Client: What surface of the target does the binder cover?

Consultant: Mostly a face of beta strands, with some adjoining loop residues, on a DUF3168 domain-containing protein from an unclassified Paenibacillus. All structures and binding effects here are a model's predictions, plausible perhaps, but not measured.

Client: Here is the target: MKAIMPTQTALYNFLKGNATLISKVKGVFDEVPQDQAFPYVVFGEFTSTPYKTFGRGGENVEAVIWVCSRYKGFKEAIDIGGVITELLDGDVDTKLTIAGYEHVMTKYKSAQTQRDNDGTTRYAILTFDILVQKQ

And the starting nanobody, numbered sequentially rather than by an antibody scheme: QVKLQESGGGLVQPGESLTLSCAVSVRLSSLAGMGWYRQAPGKQREMVASILGNGNTNYLDSVKGRFTVSRDNTKNTVKLQMNSLKPEDTAIYYCNAAELSGSDLLDYWGQGTQVTVSS

How do they meet?

Consultant: In CDR2, binder Ser50 and Leu52 lie against target Phe54, as does Ala98 of CDR3. Binder Leu100 rests on target Met105, Lys107 and Asp129, while binder Ser103 makes several hydrogen bonds nearby. In CDR1, Arg27 forms a salt bridge with target Asp91. This design is our first reference.

Client: The first step changes serine 30 to proline and serine 50 to threonine. What happens?

Consultant: Predicted binding is much weaker, so the reference stays. Binder Ser50 hydrogen-bonds to the backbone of target Phe54, while Ser30 in CDR1 only grazes the surface. The variant cannot be placed reliably. Crowding by threonine's methyl group or stiffening by proline could be responsible.

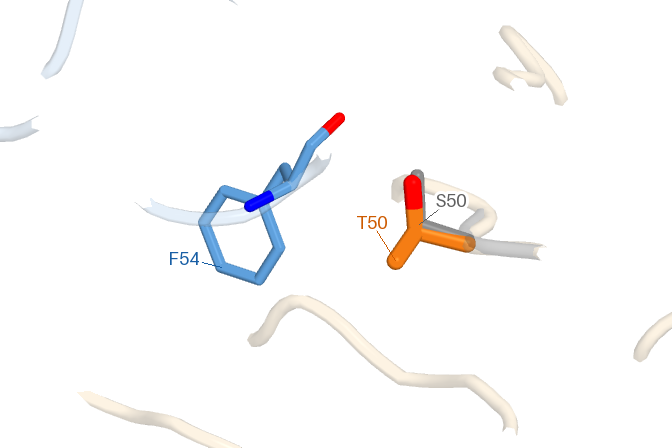
Serine 50 to threonine, overlaid on the earlier pose, with the old side chain gray, the new orange and target Phe54 blue. In every panel, a dashed line is a polar contact in that particular model; the discussion ignores those that don't recur across predictions.

Client: What about alanine 32 to valine with leucine 105 to isoleucine?

Consultant: Predicted binding is stronger, and this becomes the reference. In CDR1, Val32 settles against target Met105 and Leu131, which alanine hardly reaches. Binder Ile105 keeps target Tyr51 but gives up Leu131, now met by binder Leu100, and framework Tyr37 gains target Phe54. Better hydrophobic packing may outweigh binder Ser103's lost backbone hydrogen bonds, though neither edit can be credited alone.

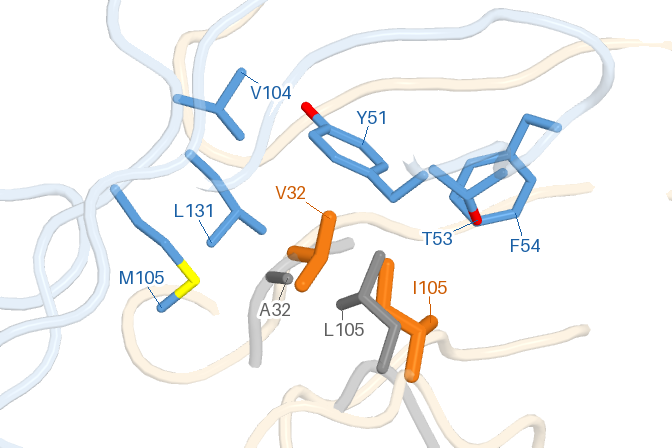
Alanine 32 to valine and leucine 105 to isoleucine, with target Tyr51, Phe54, Met105 and Leu131.

Client: And serine 101 to arginine with aspartate 104 to glutamate?

Consultant: The pair strengthens predicted binding and is carried forward. Neither CDR3 position holds a lasting contact with the target before or after, so the contacts do not explain the gain.

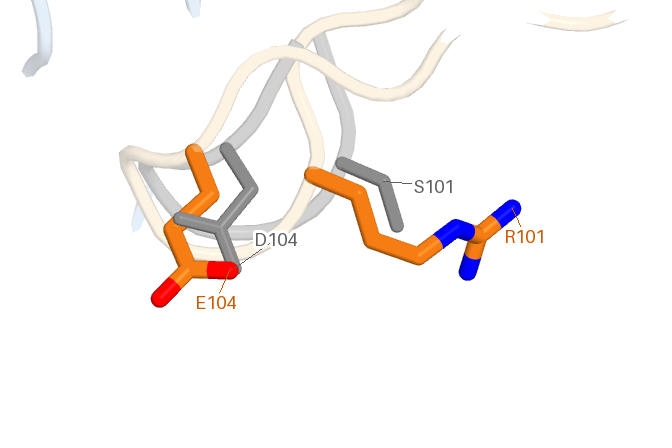
Serine 101 to arginine and aspartate 104 to glutamate, with no target residue near enough to draw.

Client: Serine 30 to glycine and leucine 100 to methionine?

Consultant: Binding is predicted to be weaker, and both are dropped. Binder Met100 keeps target Lys107, Asp129 and Leu131 but leaves Met105, and binder Ser103 loses its hydrogen bond to target Asp129. Branched leucine may fit better than flexible methionine, although glycine could also loosen CDR1.

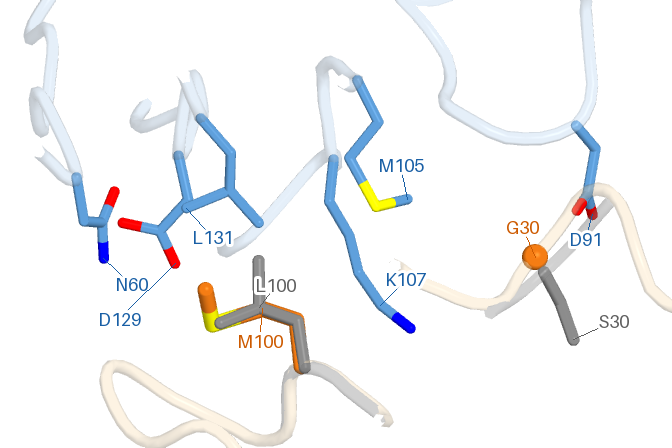
Leucine 100 to methionine and serine 30 to glycine, with target Met105, Lys107, Asp129 and Leu131.

Client: How does leucine 31 to phenylalanine fare with glycine 35 to aspartate?

Consultant: Modelled binding is far weaker, so the reference holds. Originally, binder Leu31 skims target Val92 and Met105, and binder Gly35 skims target Phe54. No dependable pose emerges afterward. Burying a carboxylate beside that ring would probably be costly, but the larger residue at 31 may contribute.

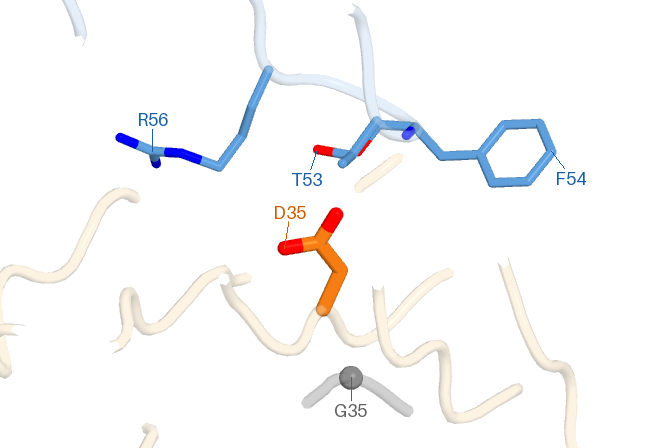
Glycine 35 to aspartate, with target Thr53, Phe54 and Arg56.

Client: Next is methionine 34 to phenylalanine with isoleucine 105 to methionine.

Consultant: Predicted binding is essentially unchanged, and neither is adopted. Binder residue 34 still only brushes target Phe54, and the new methionine lies on target Tyr51 as isoleucine does, suggesting some latitude there. Binder Tyr37 and Leu100 slip off target Phe54 and Met105, respectively, without evident net cost.

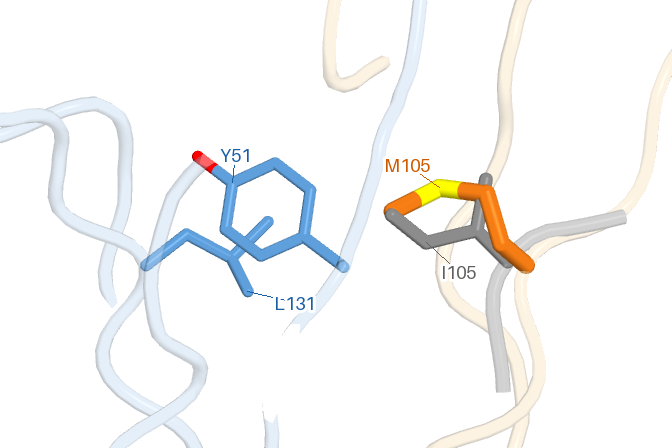
Isoleucine 105 to methionine, with target Tyr51 and Leu131.

Client: What of serine 29 to asparagine with serine 30 to proline?

Consultant: This step weakens predicted binding and is set aside. Binder Pro30 sits more firmly on target Met105 and Lys107, but Asn29 loses serine's faint contacts with target Val92, Asp93 and Met105, and binder Asn58 leaves target Arg56. Proline's rigid backbone may cost more than its packing earns.

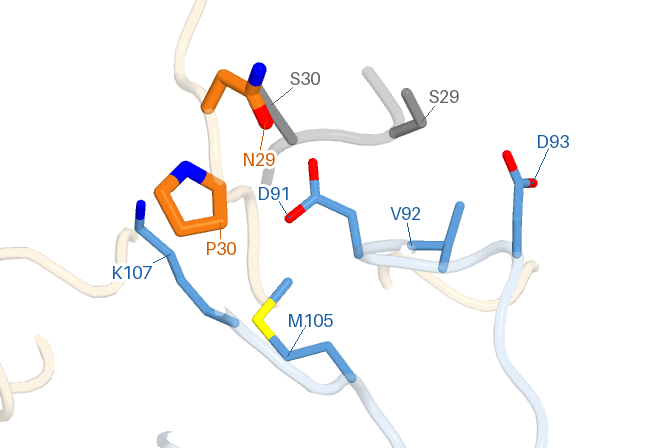
Serine 30 to proline and serine 29 to asparagine, with target Asp91, Asp93, Met105 and Lys107.

Client: Glycine 33 to phenylalanine, alone?

Consultant: Weaker binding is predicted, so glycine stays. It lies at the edge of target Phe54, whereas the new CDR1 ring leans on target Arg56 and the pose shifts. Binder Met47, Ser50 and Leu52 all lose Phe54, although binder Tyr37 and Arg45 make new contacts with it. The added bulk seems to displace the ring from its pocket.

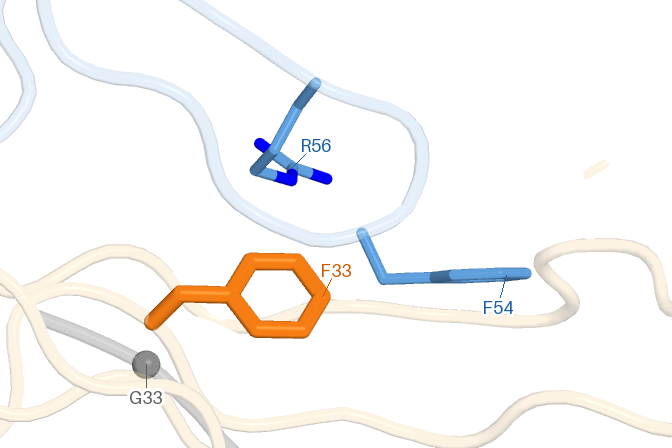
Glycine 33 to phenylalanine, with target Phe54 and Arg56.

Client: Serine 30 to lysine with leucine 100 to arginine?

Consultant: Predicted binding becomes much weaker, and the reference stands. Binder Arg100 forms a salt bridge with target Asp129 but lacks leucine's packing against Met105 and Lys107. Binder Ser103 loses its hydrogen bonds to target Lys109 and Asp129, and binder Lys30 finds no stable partner. The charge pair apparently cannot repay those losses.

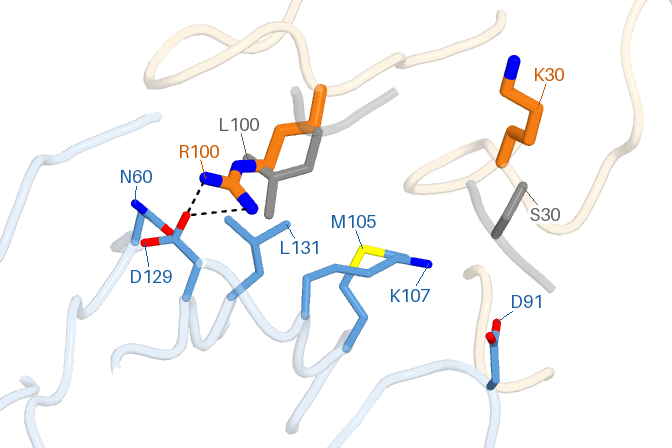
Leucine 100 to arginine and serine 30 to lysine, with target Met105, Lys107, Asp129 and Leu131.

Client: What follows from glycine 33 to valine and glycine 35 to valine?

Consultant: Far weaker predicted binding, so neither is kept. Both glycines border target Phe54, while neither valine holds it, and binder Met47, Ser50 and Leu52 lose it too. Binder Asn54 gains a backbone hydrogen bond with target Val104, but the valines probably occupy space the ring needs.

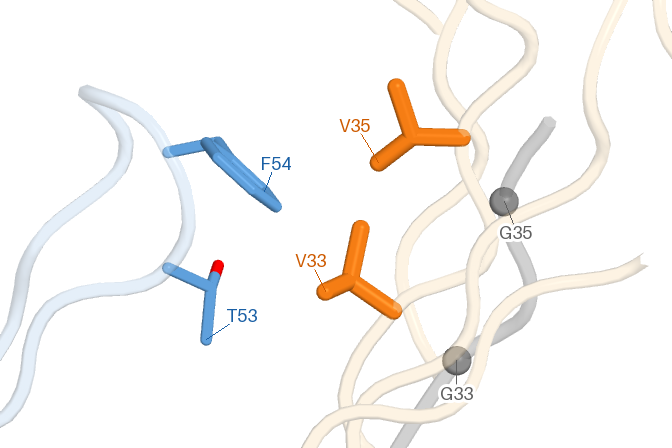
Glycine 33 to valine and glycine 35 to valine, with target Thr53 and Phe54.

Client: And serine 30 to threonine?

Consultant: Computed binding stays about level, and the reference keeps serine. Both small hydroxyl side chains only graze target Asp91 and Met105, consistent with a peripheral position.

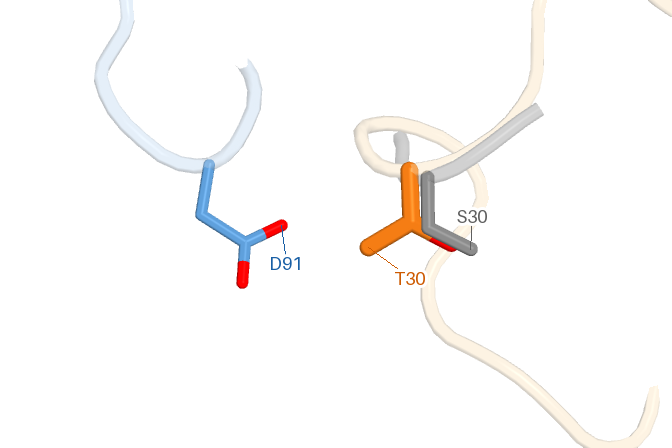
Serine 30 to threonine, with target Asp91.

Client: Leucine 100 to tryptophan?

Consultant: Binding comes out weaker in the prediction, so leucine remains. Tryptophan covers the same target residues, yet binder Ser103 loses its bonds to target Lys109 and Asp129, and binder Asn54 leaves target Val104. The large ring likely disturbs neighbouring contacts. The bond to Asp129 also disappears in the methionine and arginine variants.

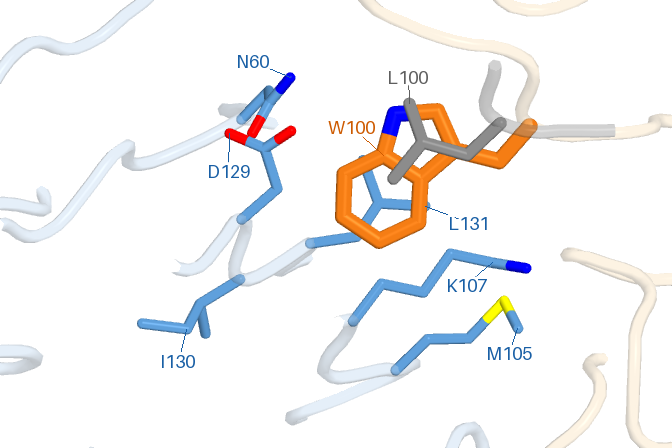
Leucine 100 to tryptophan, with target Met105, Lys107, Asp129 and Leu131.

Client: What does glycine 35 to arginine do?

Consultant: It makes predicted binding weaker and is discarded. Arginine presses on target Phe54 more than glycine does, but brings its positive charge near target Arg56. The pose moves, and binder Tyr37, Met47 and Ser50 lose the ring. Both crowding and repulsion are plausible causes.

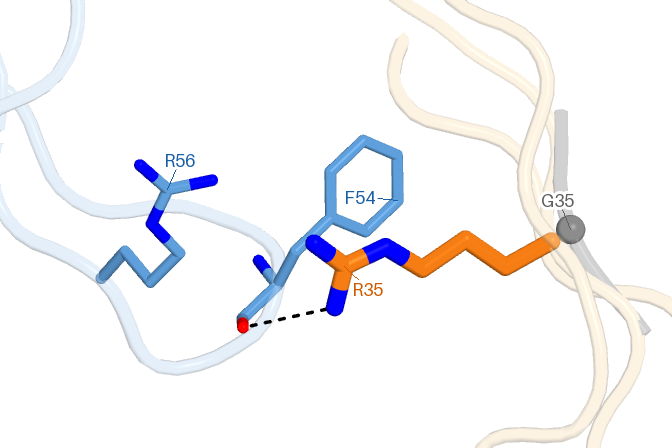
Glycine 35 to arginine, with the old binder overlaid on the new pose beside target Phe54 and Arg56.

Client: Glycine 53 to asparagine?

Consultant: Stronger binding is predicted, making this the reference. Glycine merely skims target Val92, whereas Asn53 in CDR2 lies against target Val104 and Met105. Binder Leu100 relinquishes Met105, but the added side chain presumably covers that patch more fully.

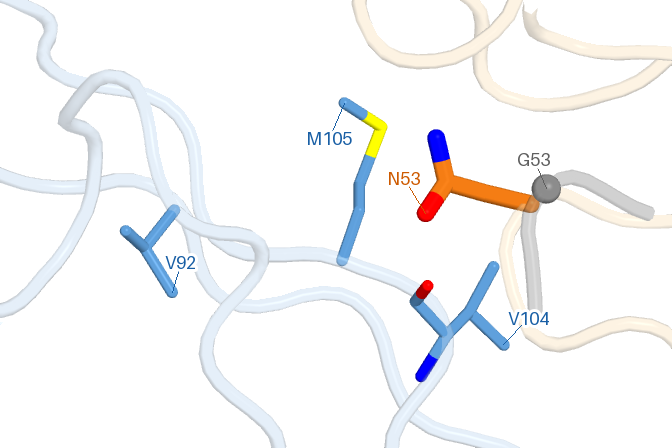
Glycine 53 to asparagine, with target Val92, Val104 and Met105.

Client: Alanine 98 to glycine with serine 103 to lysine?

Consultant: Together they give weaker predicted binding and are not retained. Binder Lys103 trades serine's bonds to target Lys109 and Asp129 for a salt bridge with Glu62 and a backbone hydrogen bond to Asn60. Binder Gly98 lacks the methyl that meets target Phe54, and binder Tyr37 loses that ring, although Val32 gains it. Either edit could be responsible.

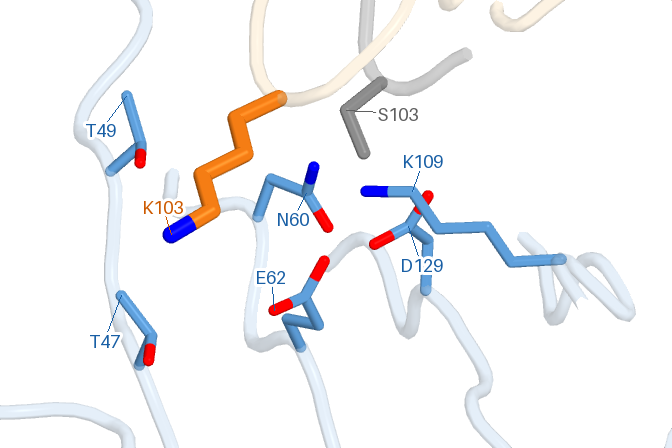
Serine 103 to lysine, with target Asn60, Glu62, Lys109 and Asp129.

Client: Valine 32 to proline with leucine 52 to isoleucine?

Consultant: Predicted binding is weaker, leaving the reference in place. Binder Pro32 keeps valine's partners, but binder Ile52 holds only target Phe54, and both it and binder Asn54 lose target Val104. New CDR2 hydrogen bonds to target Glu102 and Arg56 seem not to compensate, and proline may also strain CDR1.

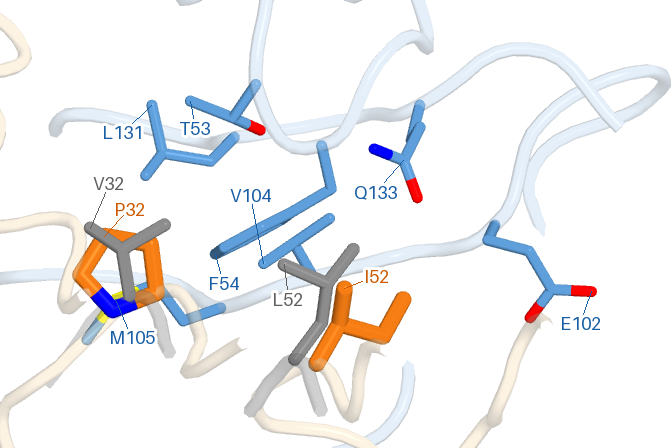
Valine 32 to proline and leucine 52 to isoleucine, with target Phe54, Glu102, Val104, Met105 and Leu131.

Client: Which design is best overall?

Consultant: The one carrying Val32, Asn53, Arg101, Glu104 and Ile105. Its predicted binding is much stronger than the starting design's, and its interface is modelled with confidence.

Its sequence is: QVKLQESGGGLVQPGESLTLSCAVSVRLSSLVGMGWYRQAPGKQREMVASILNNGNTNYLDSVKGRFTVSRDNTKNTVKLQMNSLKPEDTAIYYCNAAELRGSEILDYWGQGTQVTVSS

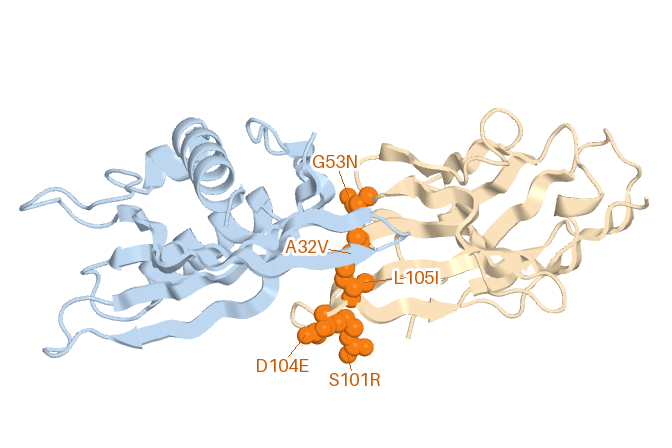
The final complex, with the target pale blue, the binder pale orange and side chains changed from the start as orange spheres.

Client: So what does this target want from a binder?

Consultant: The predictions favor a pocket for target Phe54, lined by binder Tyr37, Met47, Ser50, Leu52 and Ala98, with glycines at 33 and 35 leaving room. They favor modest side chains over target Val104, Met105 and Leu131: aliphatic ones at binder 32, 52 and 100, and asparagine at 53. Small polar residues supply hydrogen bonds, from binder Asn54 to the backbone of target His103 and from binder Ser103 to target Lys109 and Asp129. A hydrophobic residue at binder 105 covers target Tyr51.

They argue against bulk at binder 33, bulk or charge at 35, and longer or larger replacements for Leu100. CDR1 prolines are suspect too, though they appear only alongside other edits. On this surface, new salt bridges are not predicted to make up for disrupted packing and hydrogen bonds.